# Side-chain swaps in a nanobody against a WXG100 family protein

The target is a WXG100 family type VII secretion target from Micrococcaceae, and the sequence used may be one domain of the protein. The site is a helical, largely polar surface, and the binder is a 120-residue nanobody (VHH).

Target sequence: MLGNNPADMADLANKLAQAVDQINQITSTLDSKAHGVQWEGPDANRFKSSDWPSHKSALSRVAQELDQVKNTVNRQRQEQISASQ

Starting nanobody: QVQLVESGGGLVQAGGSLRLSCAASGFTFSIYSMNWFRRAPGKEREFVAAIRVSTGFTFYTDSVQGRFTISRDHAKNTVSLQMNSLRPEDTAVYYCAAGETAVIWDPKYWGQGTRVTVSA

The predicted pose of the binder on its target:
Amino acid sequence: MLGNNPADMADLANKLAQAVDQINQITSTLDSKAHGVQWEGPDANRFKSSDWPSHKSALSRVAQELDQVKNTVNRQRQEQISASQ
Amino acid sequence: QVQLVESGGGLVQAGGSLRLSCAASGFTFSIYSMNWFRRAPGKEREFVAAIRVSTGFTFYTDSVQGRFTISRDHAKNTVSLQMNSLRPEDTAVYYCAAGETAVIWDPKYWGQGTRVTVSA
């Protein structure tokens, strides 16, 4: 019973990579819509100039953090593989 | 010194096509993504397309989906943007960009831009 399972760690890394791609896809879709939506008024101005840019920044930060976790998982997976040889 | 150099811009009639190219040089690190952005007159710079280097996964803004294709020459660190069915609203300066991280909306390295004008 090992504490680290390289195959299971590879599965986690793959799922993190998919999550990063999905977050970037969602962000791209909403960013395009936010720039093109025919919506006017004070709420629309606040959304376009402040709210959406803030949410876009937060989504980008989460994608970066998940990618960093993926890199850590892959590094430790390789260390486990090397230690088992 | 990292450099991104765009080429292929010009004047084209609506409905026409252009292919932009971006040559990347001076990198001593792995590139995560290569991107195209554009800035239309009087507007802020906006995302157009990106490709993730490791997987080839592509991202497009809605207004260009199905008309523009981003591609990468793996051997040359070159990214291209094939622009078909061009419209006057595609008129902009197009910028190549490259990023080191999964934050594809704020890439660190930028080219100088190439001008695309689509006439009615």

Every structure and binding effect described here is a computational prediction, not a measurement. Numbering is sequential along each chain and follows no antibody scheme.

Initially, the binder's CDR2 faces target D21, N24 and Q25, the adjoining framework hydrogen-bonds to S28 and S32, and CDR3 reaches from N24, T27 and S28 across to K56, S60, Q64 and D67. Each step modifies the template, meaning the best design so far.

## 1. F57Y

F57Y adds a hydroxyl to a CDR2 ring that rests against target D21. From what the model says, the swap likely has little effect on binding, and the template keeps F57. The variant cannot be placed reliably, so the contacts of the tyrosine are unknown.

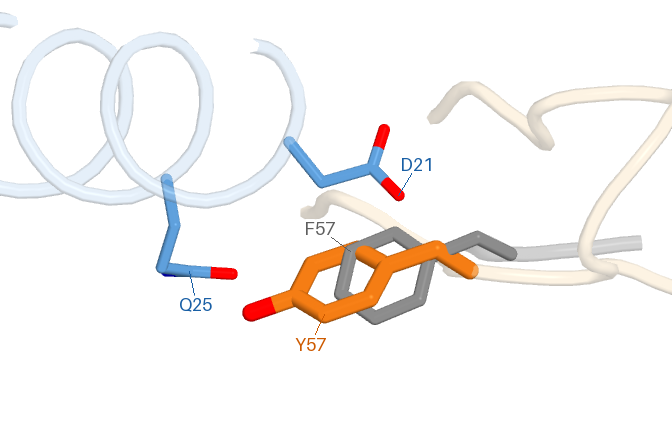
F57Y beside target D21 and Q25, with the old side chain in gray, the new one in orange and target residues in blue. Only one of the repeated predictions is pictured each time, with dashes for its possible hydrogen bonds; a bond that most other predictions lack is treated as absent in the text.

## 2. F57K, T101N and V103Q

This step changes F57, which contacts target D21, and two CDR3 residues: T101, which grazes Q64, and V103, which lies against S60 and Q64. In this variant, predicted recognition of the target is improved, and it becomes the template.

K57 only brushes D21, while N101 settles against Q64 and Q103 meets R61 and Q64. Hydrogen bonds appear from the binder's A102 backbone to Q64 and from W105 to N24, and binder Y32 reaches D67. The amides may suit this polar patch, but no swap can be credited alone.

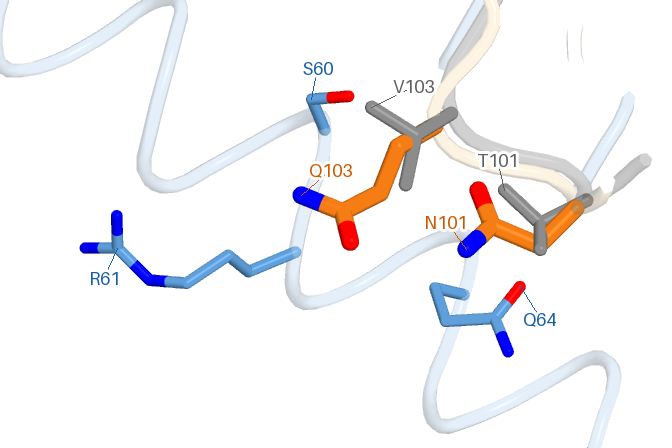
V103Q and T101N with target S60, R61 and Q64.

## 3. A102Q and Q103A

In CDR3, A102 touches target Q64 and D67, with a backbone hydrogen bond to Q64, and Q103 contacts R61 and Q64. With A102Q and Q103A applied, binding is predicted to be greatly reduced, and neither is kept. The model gives no dependable arrangement, so crowding at 102 and lost contact at 103 are only conjectures.

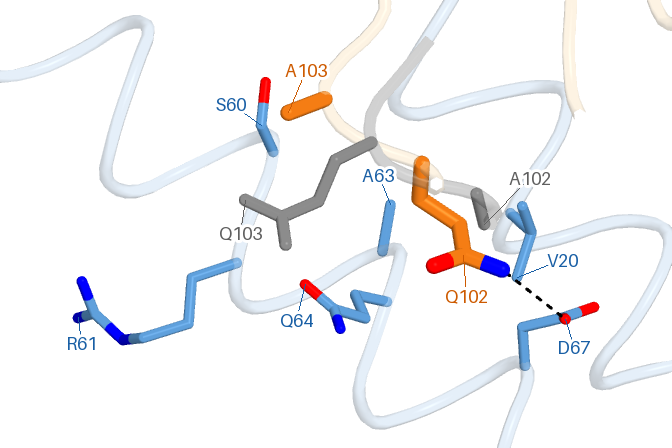
A102Q and Q103A with target S60, R61, Q64 and D67.

## 4. W105F

W105F shrinks a CDR3 aromatic that lies against target N24, T27, S28 and K56 and hydrogen-bonds to N24. The model suggests that the swap enhances binding, and it enters the template.

F105 keeps the same neighbors without the hydrogen bond. Target N24 now bonds to the backbone of binder A102, while binder Y32 loses contact with D67. The smaller ring may let the loop seat more favorably.

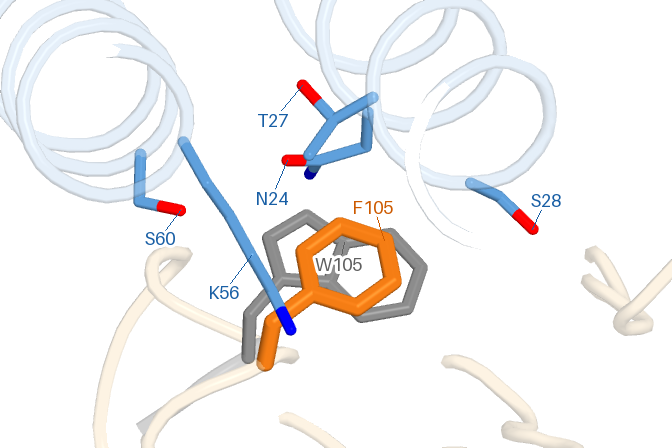
W105F among target N24, T27, S28, K56 and S60.

## 5. F59T

F59T puts a small polar side chain in place of a CDR2 ring touching target N24 and Q25. Predicted recognition is about equal to that of the template, which retains F59.

T59 contacts only Q25. The hydrogen bonds from binder T61 and D62 to target S32 disappear, and D62 gains contact with T29. The ring therefore seems dispensable.

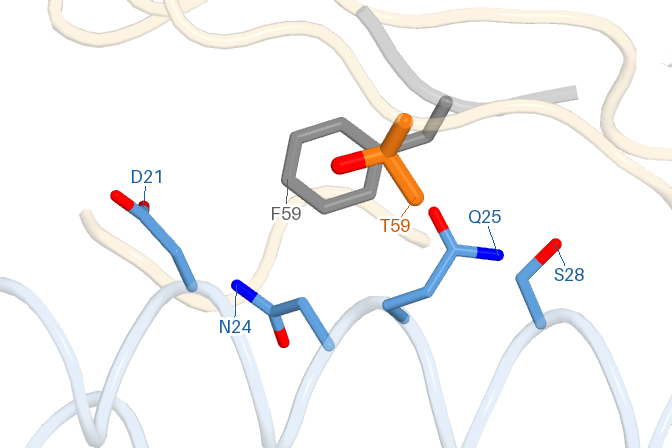
F59T with target D21, N24, Q25 and S28.

## 6. F29D

F29D places an acid in CDR1, where the phenylalanine has no lasting contact with the target. With it applied, binding is expected to be enhanced, and the swap is carried forward. D29 also makes no stable contact, so the interface does not explain the gain.

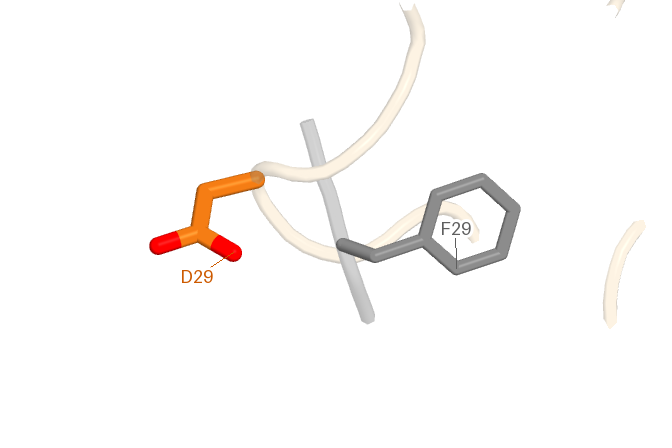
F29D, with the old binder laid onto the new pose and no target residue near enough to draw.

## 7. N101T, Q103V and F105W

These swaps restore the starting CDR3. In the template, N101 touches target Q64, Q103 touches S60 and Q64, and F105 covers N24, T27, S28 and K56. According to the model, the reversal likely diminishes binding, and it is dropped.

T101 and V103 keep the same partners, but W105 trades S28 for S60, to which it hydrogen-bonds. Binder F47 gains contact with S28, while Y60 and D62 lose their backbone bonds to S28 and S32. The loop's sequence may thus affect how the framework sits.

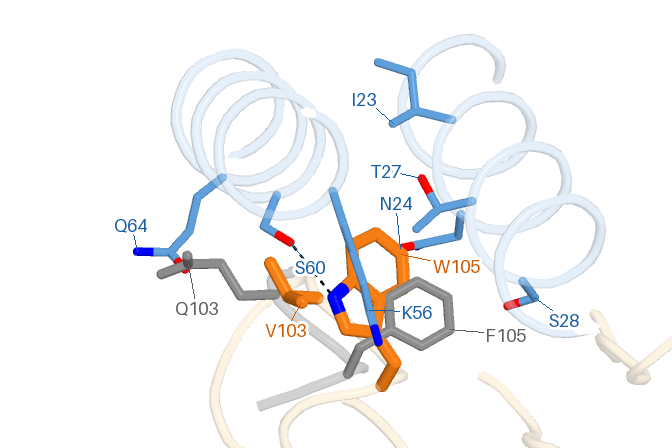
F105W and Q103V with target N24, T27, S28, K56, S60 and Q64.

## 8. R52Q

R52Q neutralizes a CDR2 arginine that forms salt bridges with target D21 and D67 and lies near the like-charged K70. In this variant, computed recognition is far poorer than in the template, so R52 stays.

Q52 scarcely reaches D21, and binder F59 also loses its contact there. Pairing with the acids apparently outweighs any repulsion from K70.

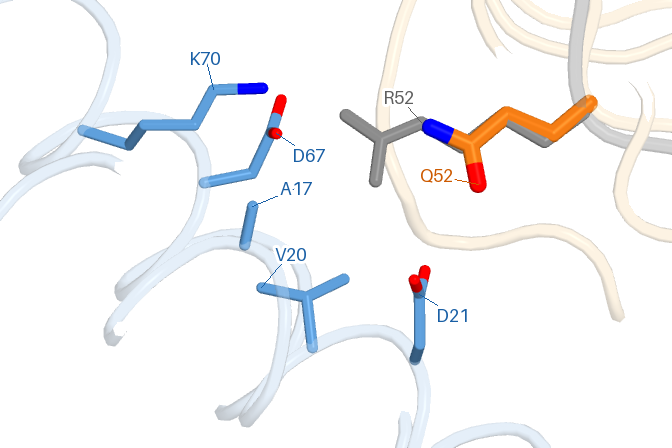
R52Q with target V20, D21, D67 and K70.

## 9. V53W and G99T

V53 in CDR2 and G99 in CDR3 have no persistent target contacts. With V53W and G99T applied, modelled binding is enhanced, and both join the template. Neither new residue engages the target steadily. An effect on loop shape is possible, but the contacts reveal neither the cause nor the swap responsible.

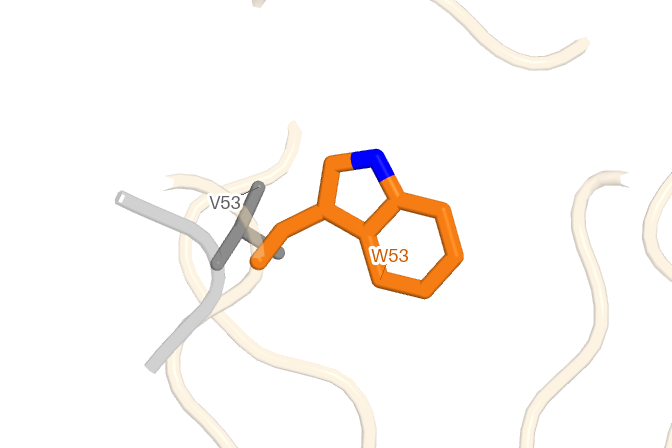
V53W, with no target residue close enough to show.

## 10. N101Y

N101Y replaces the small CDR3 amide against target Q64 with an aromatic ring. From what the model says, this likely diminishes binding sharply, and N101 is retained. Y101 still lies against Q64, so the contacts do not account for the drop, though the loop may tolerate the bulk poorly.

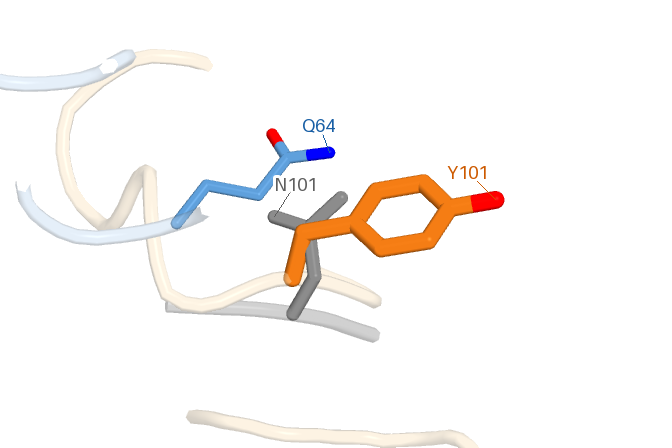
N101Y beside target Q64.

## 11. Y32F and A102G

Y32 in CDR1 skims target V20, D21 and D67. A102 touches D67 and makes backbone hydrogen bonds to N24 and Q64. In the Y32F and A102G variant, predicted recognition is poorer, and the template is unchanged.

F32 rests against V20, and the G102 backbone bonds to N24 and D67, no longer to Q64. Binder F59 loses contact with D21, as does F105 with N24. Glycine may loosen the loop, although the missing hydroxyl could also matter.

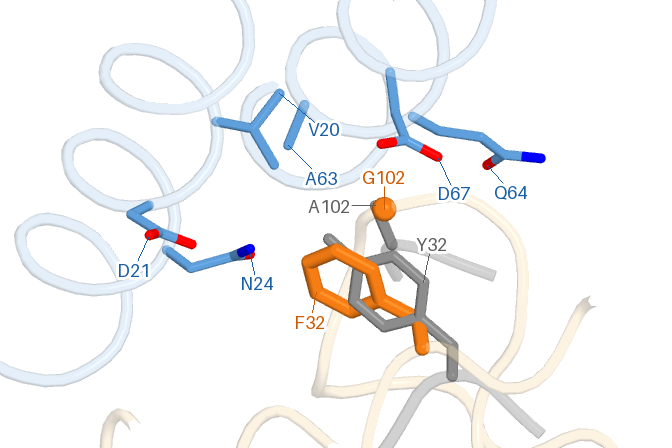
A102G and Y32F with target V20, D21, N24, Q64 and D67.

## 12. F105Y

F105Y adds a hydroxyl to the ring set among target N24, T27, S28 and K56. With it applied, binding is predicted to be reduced, and F105 remains.

Y105 keeps those neighbors and adds hydrogen bonds to the backbone of N24 and S28. These bonds may not repay the cost of stripping water from the hydroxyl and fitting a longer side chain.

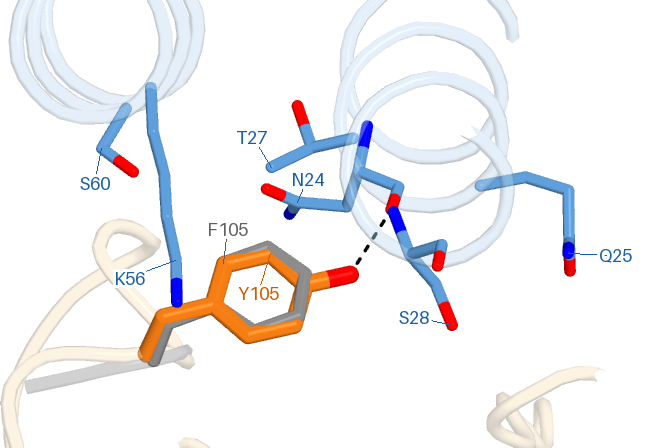
F105Y among target N24, T27, S28 and K56.

## 13. T99G, A102S and Q103V

In CDR3, T99 has no regular target partner, A102 engages N24, Q64 and D67, and Q103 lies against S60 and Q64. The model indicates that these swaps greatly diminish binding, and none is adopted. No reliable complex emerges to show which contacts change.

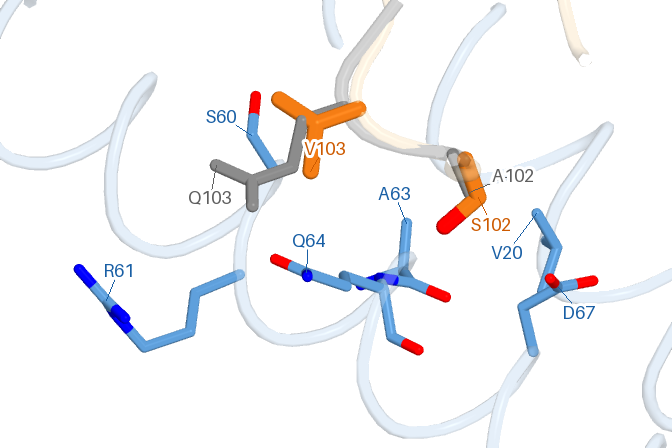
A102S and Q103V with target S60, R61, Q64 and D67.

## 14. A102S and Q103V

This step keeps T99 and swaps only A102, beside target N24, Q64 and D67, and Q103, beside S60 and Q64. Predicted recognition is far poorer than in the template, which stands.

The placement is again uncertain, but the drop evidently does not require T99G. Since earlier designs form a modelled interface with V103, the serine is a plausible cause, though it is not tested alone.

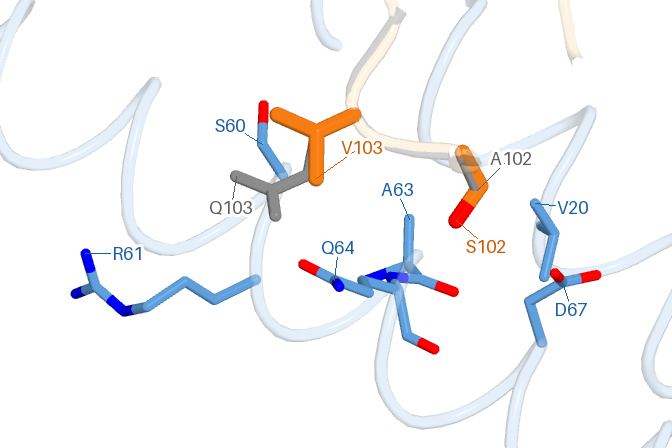
A102S and Q103V near target V20, S60, A63, Q64 and D67.

## 15. Q103A and I104E

Q103A shortens the side chain against target S60 and Q64, and I104E puts a charge on the CDR3 position touching N24. With both applied, expected binding is much reduced, and they are discarded. The model cannot settle on a bound position. Replacing a hydrophobic contact with a carboxylate may be costly, as may losing the glutamine.

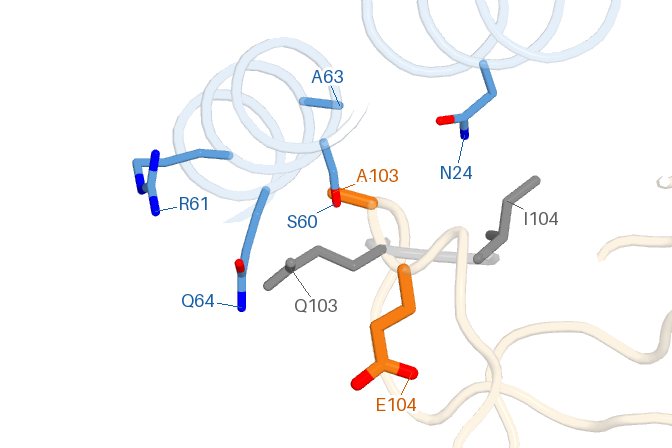
Q103A and I104E with target N24, S60, R61 and Q64.

## 16. N101G and F105W

N101G removes the side chain against target Q64, and F105W enlarges the ring against N24, T27, S28 and K56. By the model's account, the pair likely weakens binding severely, and the template is kept.

G101 hardly meets Q64, W105 keeps its neighbors except N24, and binder K57 and F59 both lose contact with D21. A more flexible loop carrying a larger ring may shift the whole binder.

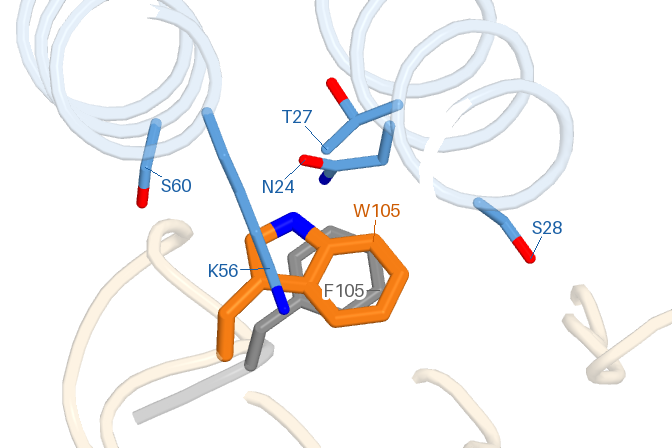
F105W with target N24, T27, S28, K56 and S60.

## 17. Q103N and F105E

Q103N shortens the amide that reaches target S60 and Q64, and F105E substitutes an acid for the ring contacting N24, T27, S28 and K56. In this variant, computed recognition is far poorer, and neither swap is retained. Its contacts cannot be assigned with confidence. Any attraction to K56 presumably fails to offset the lost ring and shorter amide.

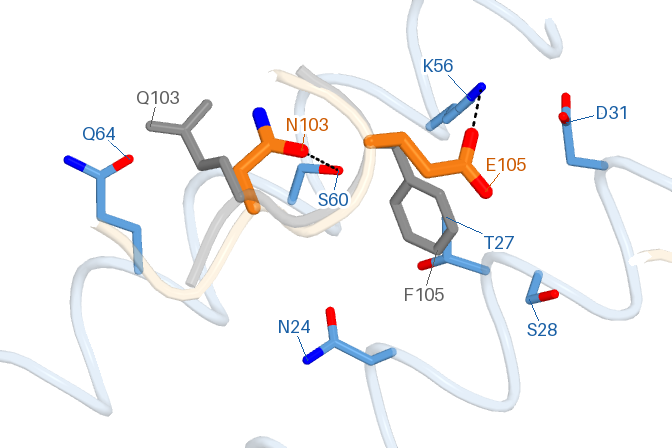
F105E and Q103N with target N24, T27, S28, K56, S60 and Q64.

## 18. R52Y and T58S

In CDR2, R52 forms a salt bridge with target D21 near K70, and T58 lightly touches Q25. With R52Y and T58S applied, binding is predicted to be reduced, and the template stands.

Y52 hydrogen-bonds to N24, S58 has no stable contact, and binder Y32 now touches and hydrogen-bonds to D67. These gains may partly offset the lost salt bridge, which would fit a milder decline than with R52Q.

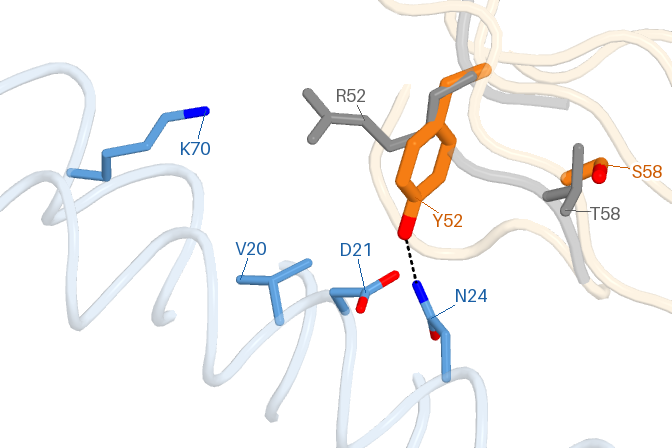
R52Y and T58S with target V20, D21, N24 and K70.

## Final design

The best design is the template from step 9, carrying F29D, V53W, F57K, G99T, T101N, V103Q and W105F. Its predicted binding is far better than that of the starting nanobody, and its interface is modelled with moderate confidence.

Final sequence: QVQLVESGGGLVQAGGSLRLSCAASGFTDSIYSMNWFRRAPGKEREFVAAIRWSTGKTFYTDSVQGRFTISRDHAKNTVSLQMNSLRPEDTAVYYCAATENAQIFDPKYWGQGTRVTVSA

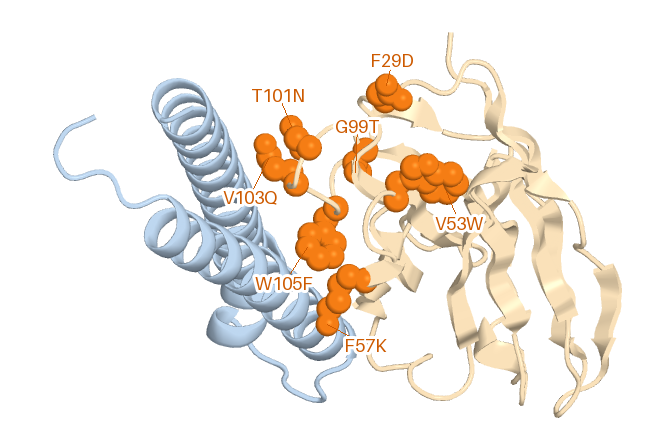
The final complex, with the target in pale blue, the binder in pale orange and side chains that differ from the start as orange spheres.

## What the target wants from a binder

In CDR2, the predictions favor arginine at 52, paired with target D21. Binder K57 and F59 also contact that acid, but these positions appear more tolerant. Framework residues Y60, T61 and D62 extend the interface through hydrogen bonds to target S28 and S32.

In CDR3, they favor amides beside target Q64 (N101 and Q103), alanine at 102 with its backbone bonded to N24 and Q64, and hydrophobic I104 against N24. At 105, phenylalanine suits the patch of N24, T27, S28 and K56 better than tryptophan or tyrosine, even though both can hydrogen-bond there. Binder D29, and W53 together with T99, are also favored for reasons the contacts do not show.

The predictions argue against removing the charge at 52, placing tyrosine at 101 or enlarging the ring at 105. Every variant that replaces A102 or puts an acid at 104 or 105 also fares worse, although that evidence comes only from combined swaps.